A glutamate marks the meeting point of a nonpolar patch and a strongly acidic surface on the target, an MmcQ/YjbR family DNA-binding protein from Actinomycetota. The design set against this site is a helical minibinder of 64 residues. All structures and binding outcomes here come from computational models of the complex, not from measurement.

Target sequence: MVARVAAICLALPETHEQDAWIGVRWRIRQRTFAHLAHVDPRGGSVFGLAARLRSPADVITFRSSGAELDALVHSGLPFYKPDWSPHVIGMVLDDDTDWDEVAELLSDSYCLMAPKKLARLVQPPA

Starting binder: PSRRSRNRRAILRAFRALRKGEDRLKDAARRTGSGEDIRAAREFSKLKRVLTPILLSIHAVLRQ

This is the structural model for those sequences.
Amino acid sequence: MVARVAAICLALPETHEQDAWIGVRWRIRQRTFAHLAHVDPRGGSVFGLAARLRSPADVITFRSSGAELDALVHSGLPFYKPDWSPHVIGMVLDDDTDWDEVAELLSDSYCLMAPKKLARLVQPPA
Amino acid sequence: PSRRSRNRRAILRAFRALRKGEDRLKDAARRTGSGEDIRAAREFSKLKRVLTPILLSIHAVLRQ
């Protein structure tokens, strides 16, 4: 999980990886566009509570907006909507995860957070 | 990849294309100030406004 998410994120211009209190986050300048955490629901973390996990799992959170966010919220699992920010969406990762979809979602999140100059350099994942 | 995720990706790609097209036309209108470019941006925004609820309805059907 970490290696696959890192490969997607670090391919984006000027992205840096940073350990967080829980998990790992990827940032452009001072803004976070992706966060991966391994959460145990018994740990009481907001990531685990918001995802309504019943067992330990990997989750990512990222940014979305507008009609795109509306579509993701209403998709149901593997997506969930954390309460703490209006533009953050979560996704539970598992063996059925579509990694091309993850690449597209994280690339779009990056483009929302990045300066326009850098966002214009971003290509759709192959 | 599941059929549901492929369908969702197609819908999300459509929304991104509409947003990017609108932004491109608005940028052109801002740079030139011409009536033609302003009119093109306005017509595209009307198209996007009409298509948005249709795409959301298609997404709702496909997520079942």

At the start, the binder's first helix presents a row of arginines to that glutamate, Glu68, and to the target's Asp98, Glu101, Glu104 and Asp108. Its second helix meets target Ala71, His74 and Ser75. Each round makes one change to the incumbent, the best binder design so far.

## Round 1: p.Arg16His

The change p.Arg16His is predicted to diminish binding sharply. Arg16, on the binder's first helix, lies against target Glu68 and Asp108 and forms a salt bridge with Glu104. Histidine is shorter and mostly neutral, so it probably cannot serve this acidic cluster, and the variant cannot be placed reliably on the target.

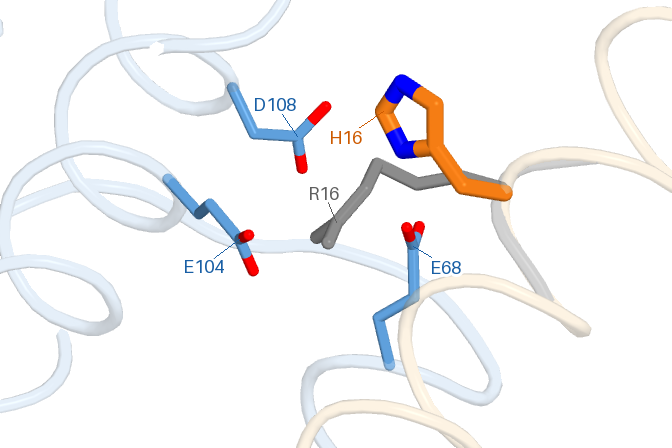
The change p.Arg16His overlaid on the incumbent's pose, with the old side chain in gray, the new one in orange, and target Glu68, Glu104 and Asp108 in blue. Here and below, any dashes link polar atoms that lie close in one sampled model; only those that persist from model to model count as bonds in the text.

## Round 2: p.Arg4Met

With p.Arg4Met, predicted affinity decreases. Arg4, early in the first helix, only grazes target Leu77, yet the methionine variant has no dependable binding mode. So marginal a contact does not explain the result, although losing positive charge near an acidic target may contribute.

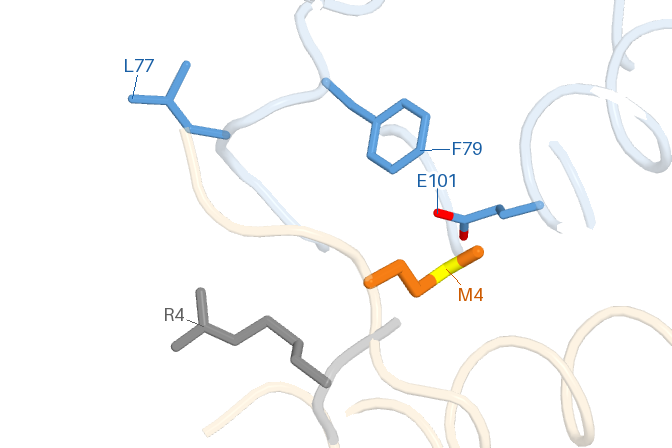
The change p.Arg4Met overlaid on the incumbent's pose, with target Leu77, Phe79 and Glu101.

## Round 3: p.Arg19His

The p.Arg19His variant underperforms in silico by a wide margin. From the first helix, Arg19 links target Glu68 and Asp108 through salt bridges. Histidine likely lacks the reach and charge to span these carboxylates, and the binder's placement becomes uncertain.

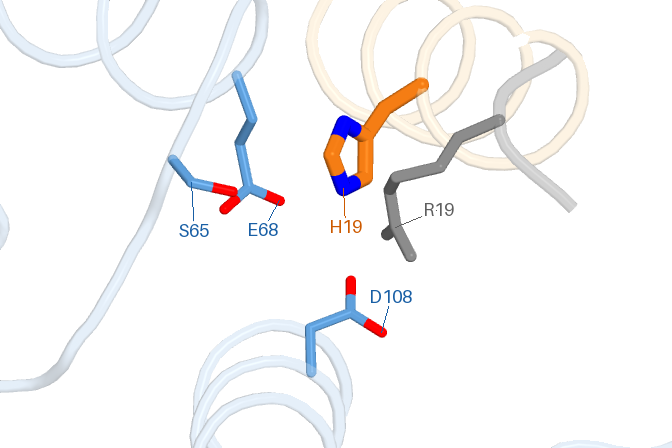
The change p.Arg19His beside target Ser65, Glu68 and Asp108.

## Round 4: p.Arg16Val

The change p.Arg16Val is computed to be highly unfavorable. Valine has no charge with which to replace the arginine's salt bridge to target Glu104, and its short, branched side chain is a poor helix former. Either property could underlie the lack of a well-defined complex.

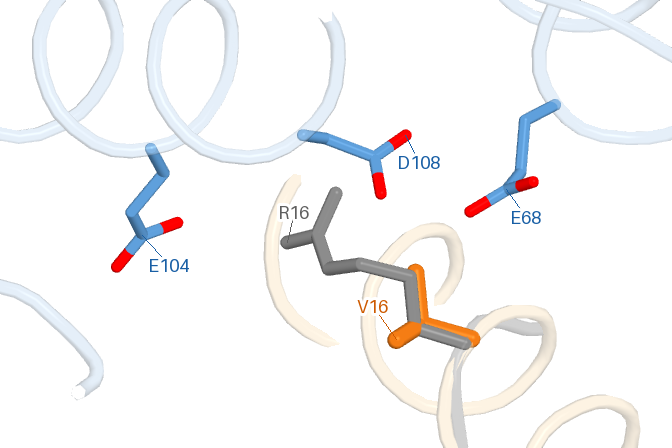
The change p.Arg16Val superposed on the incumbent's pose, near target Glu68, Glu104 and Asp108.

## Round 5: p.Pro1Tyr

A binder carrying p.Pro1Tyr is predicted to bind much worse. Pro1, in the loop ahead of the first helix, rests against target Asp98, whereas the tyrosine variant finds no convincing position. The bulky ring may fit poorly here, but the proline's modest contact hardly accounts for so large an effect.

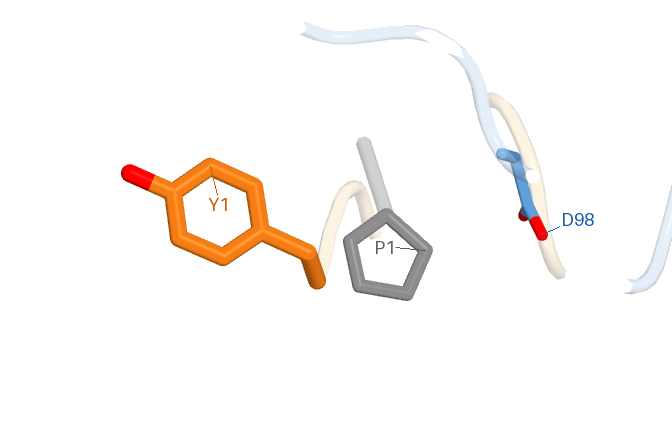
The change p.Pro1Tyr next to target Asp98.

## Round 6: p.Arg8Met

Predicted affinity decreases with p.Arg8Met, so the starting design remains the incumbent. Arg8, on the first helix, leans on target Phe79 and pairs with Glu101. Methionine could in principle cover the aromatic ring but cannot form the salt bridge, which may be why the variant's docking is unresolved.

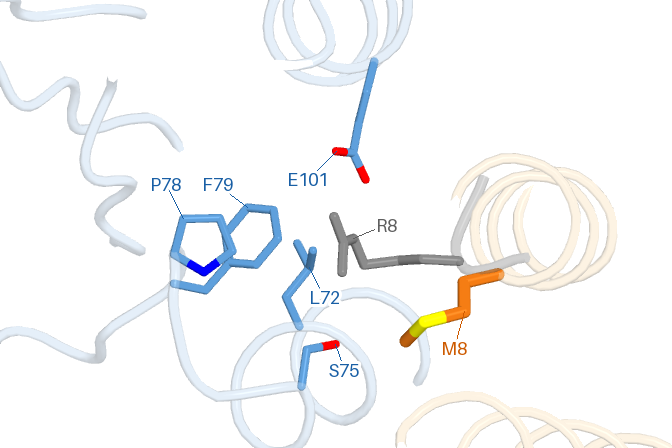
The change p.Arg8Met overlaid on the incumbent's pose, among target Leu72, Ser75, Pro78, Phe79 and Glu101.

## Round 7: p.Phe15Leu

The change p.Phe15Leu is predicted to boost binding and is carried forward. Leucine sits against target Ala67 and Glu68, just as phenylalanine does, while its first-helix neighbor Arg16 gains a salt bridge to Glu68. The smaller side chain plausibly preserves the packing and leaves the arginine more room to approach the glutamate.

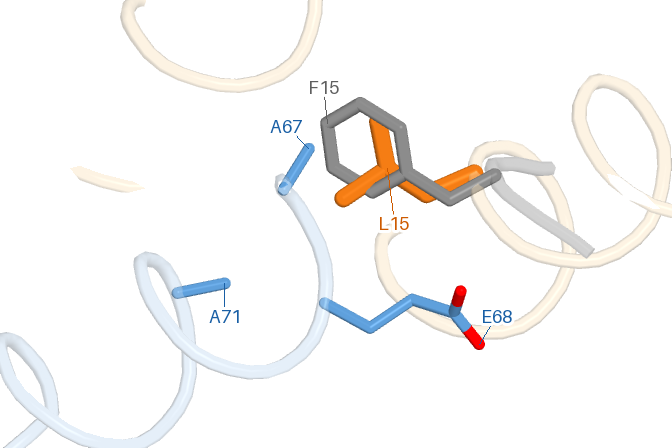
The change p.Phe15Leu with target Ala67, Glu68 and Ala71.

## Round 8: p.Arg9His

Against the new incumbent, p.Arg9His underperforms in silico. Arg9, on the first helix, lies along target Asp98, Asp100 and Glu101 and forms salt bridges with Asp98 and Glu104. Histidine still touches Glu101 but trades the bridges for hydrogen bonds, presumably a weaker hold on acidic partners. Binder Arg4 also loses a hydrogen bond to the target's Ser75 backbone, and binder Leu12 and Leu15 come away from Glu68.

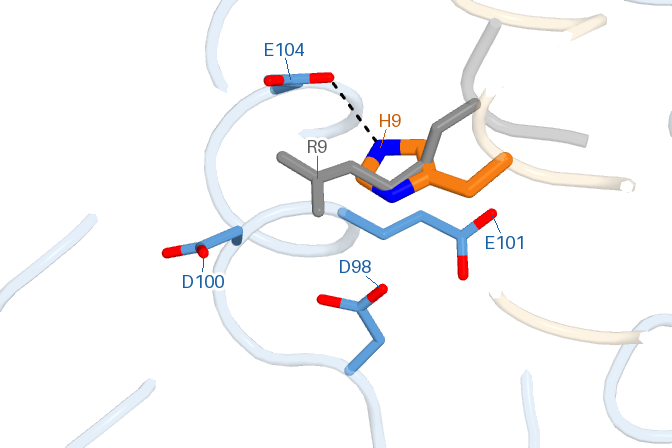
The change p.Arg9His facing target Asp98, Asp100, Glu101 and Glu104.

## Round 9: p.Arg9Lys

The change p.Arg9Lys is computed to be unfavorable. Lysine keeps the salt bridge to target Asp98 but gives up Glu104 and Asp100. Other contacts shift: binder Lys20 gains a bridge to target Asp108, for example, while binder Arg8 leaves Phe79. Charge alone appears insufficient at position 9, where arginine's broad guanidinium group can engage separate carboxylates at once.

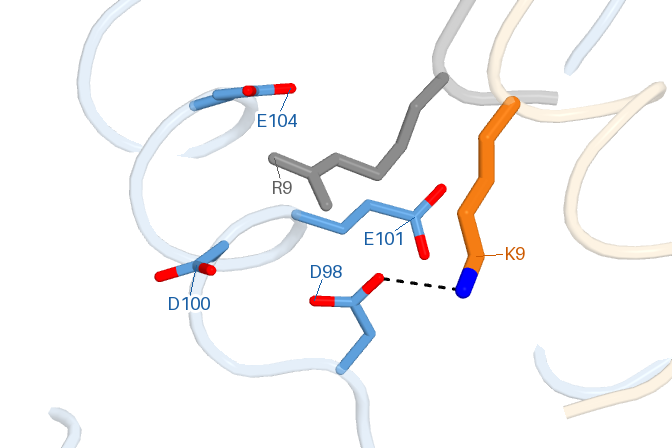
The change p.Arg9Lys with target Asp98, Asp100, Glu101 and Glu104.

## Round 10: p.Arg16Trp

Predicted affinity decreases steeply with p.Arg16Trp. In the current incumbent, Arg16 forms salt bridges with target Glu68 and Asp108. Tryptophan puts a large, uncharged ring among these acids and yields no trustworthy complex, suggesting that size is no substitute for charge.

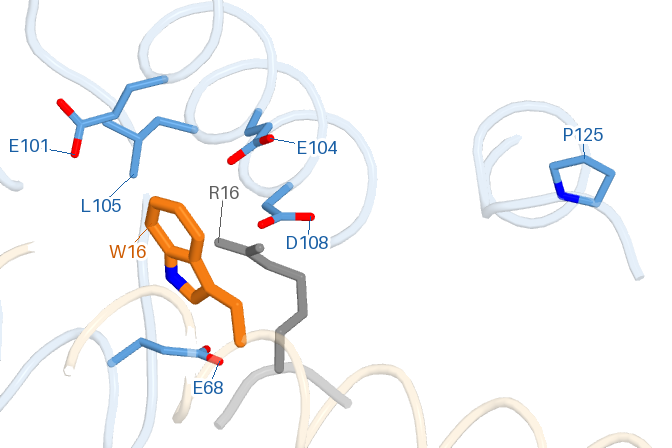
The change p.Arg16Trp amid target Glu68, Glu101, Glu104, Leu105, Asp108 and Pro125.

## Round 11: p.Thr52Met

The p.Thr52Met variant is predicted to bind far worse. Thr52, on the second helix, only brushes target Ala67; methionine makes fuller contact with it, and binder Lys20 gains a salt bridge to target Asp108. However, binder Arg4 loses its hydrogen bond to the Ser75 backbone, and binder Leu12 its contact with Glu68. The longer side chain may nudge the binder out of position, though these shifts do not explain the size of the penalty.

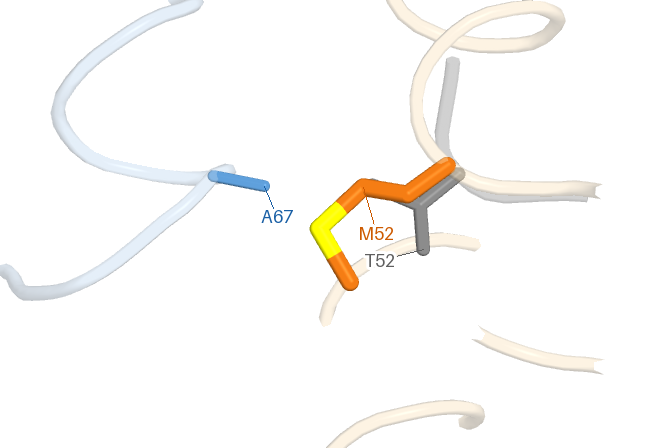
The change p.Thr52Met opposite target Ala67.

## Round 12: p.Leu12Asp

The change p.Leu12Asp is computed to be strongly unfavorable. Leu12, on the first helix, nestles against target Glu68 and Leu72. Aspartate removes that nonpolar surface and brings a negative charge toward the glutamate. Lost packing and repulsion are both likely reasons why the model settles on no clear arrangement.

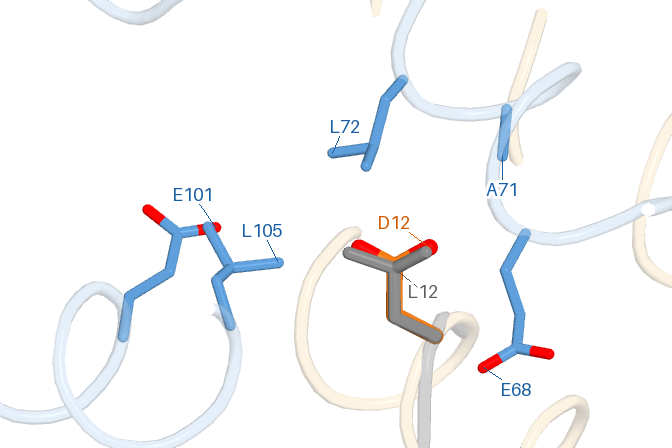
The change p.Leu12Asp superposed on the incumbent's pose, with target Glu68, Ala71, Leu72, Glu101 and Leu105.

## Round 13: p.His59Phe

Introducing p.His59Phe is predicted to diminish binding greatly. His59, on the second helix, lies against target Ala71 and Ser75 and hydrogen-bonds to the serine. Phenylalanine retains the packing but has no polar ring atom to make that bond, which probably contributes to the drop. Binder Arg4 and Leu12 also lose their respective contacts with target Ser75 and Glu68.

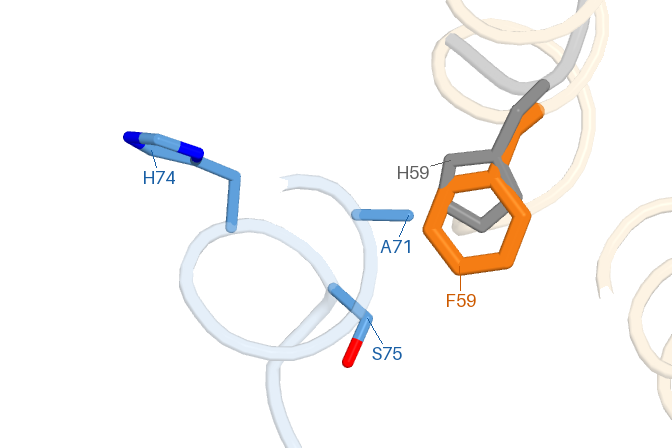
The change p.His59Phe beside target Ala71, His74 and Ser75.

## Round 14: p.Arg16Leu

The p.Arg16Leu variant underperforms heavily in silico. Leucine cannot reproduce the arginine's salt bridges to target Glu68 and Asp108, and no reliable binding mode emerges. Because leucine suits helices well, poor helix formation is an unlikely common cause at this position. What histidine, valine, tryptophan and leucine all lack is a positive charge on a long side chain.

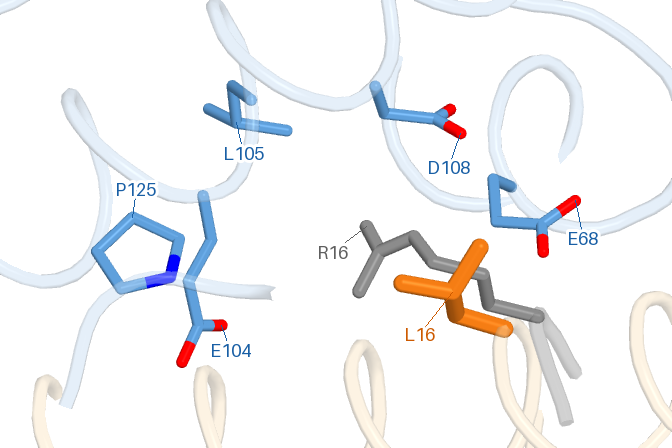
The change p.Arg16Leu near target Glu68, Glu104, Leu105, Asp108 and Pro125.

## Round 15: p.Lys20Tyr

Predicted affinity increases with p.Lys20Tyr, which joins Leu15 in the incumbent. Lys20, on the first helix, scarcely reaches target Asp108 and Pro124. Tyrosine hydrogen-bonds to Asp108 and lies against Gln123 and Pro124, so a ring tipped with a hydroxyl seems well matched to this mixed surface.

Elsewhere, binder Asp23 gains a salt bridge to target Lys116, and binder Ser5 settles against Asp98. The gains apparently outweigh the loss of the bridge from binder Arg16 to Glu68 and the approach of binder Arg24 to the like-charged target Arg120.

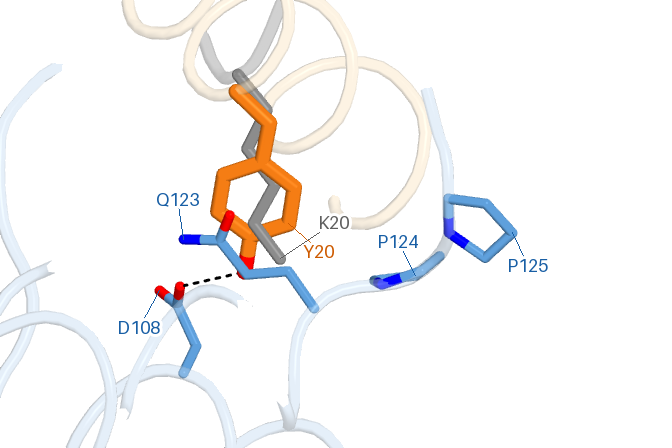
The change p.Lys20Tyr with target Asp108, Gln123, Pro124 and Pro125.

## Round 16: p.Thr52Asn

The change p.Thr52Asn is computed to be roughly neutral and is not kept. Asparagine contacts target Ala67 more fully than threonine does, and binder Leu56 reaches target Asp70, but binder Asp23 loses its bridge to Lys116. These effects may cancel. Since methionine also contacts Ala67 and fares far worse, that contact alone seems not to decide the outcome.

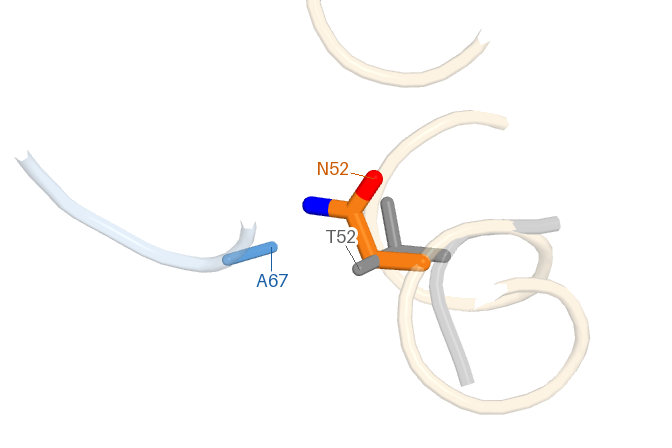
The change p.Thr52Asn opposite target Ala67.

## The final design

The best design combines p.Phe15Leu and p.Lys20Tyr. It is predicted to bind far better than the starting binder, and its interface is modelled with confidence.

Final binder: PSRRSRNRRAILRALRALRYGEDRLKDAARRTGSGEDIRAAREFSKLKRVLTPILLSIHAVLRQ

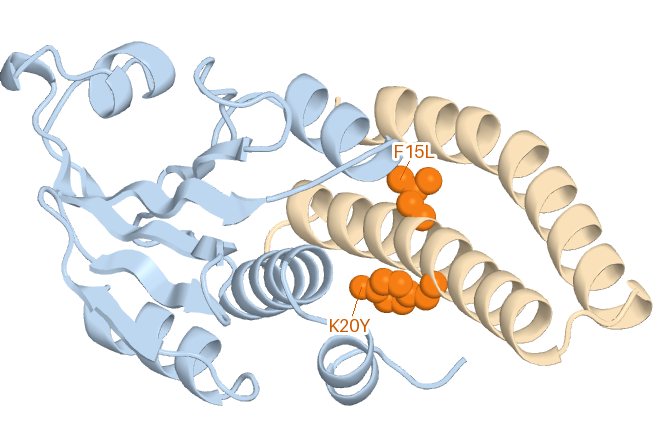
The whole final complex, with the target in pale blue, the binder in pale orange, and the changed side chains, Leu15 and Tyr20, as orange spheres.

## What the target wants from a binder

The predictions favor a helix that lays arginines along the target's acidic surface. In the final model, binder Arg8 pairs with target Glu101, Arg9 with Asp98 and Glu104, Arg16 with Glu104, and Arg19 with Glu68 and Asp108. Positions 16 and 19 are the most sensitive of these, and at position 9 even lysine falls short. Binder Arg13 also pairs with Glu104, but its contribution is untested.

Among these charges, the models prefer leucine at binder position 12, against target Glu68 and Leu72, and leucine over phenylalanine at position 15, against Ala67 and Glu68. Rings that both pack and hydrogen-bond are favored at position 20, where tyrosine meets target Asp108, Gln123 and Pro124, and at position 59, where histidine meets Ala71 and Ser75. Where the target turns basic, at Lys116 and Arg120, the final model supplies binder Asp23 and Asp27, though neither is tested separately.

The predictions argue against replacing interface arginines with neutral residues, including the peripheral Arg4, and against aspartate at position 12, phenylalanine at 59, tyrosine at 1 and methionine at 52. They favor keeping the charged network intact while refining the packing beside it.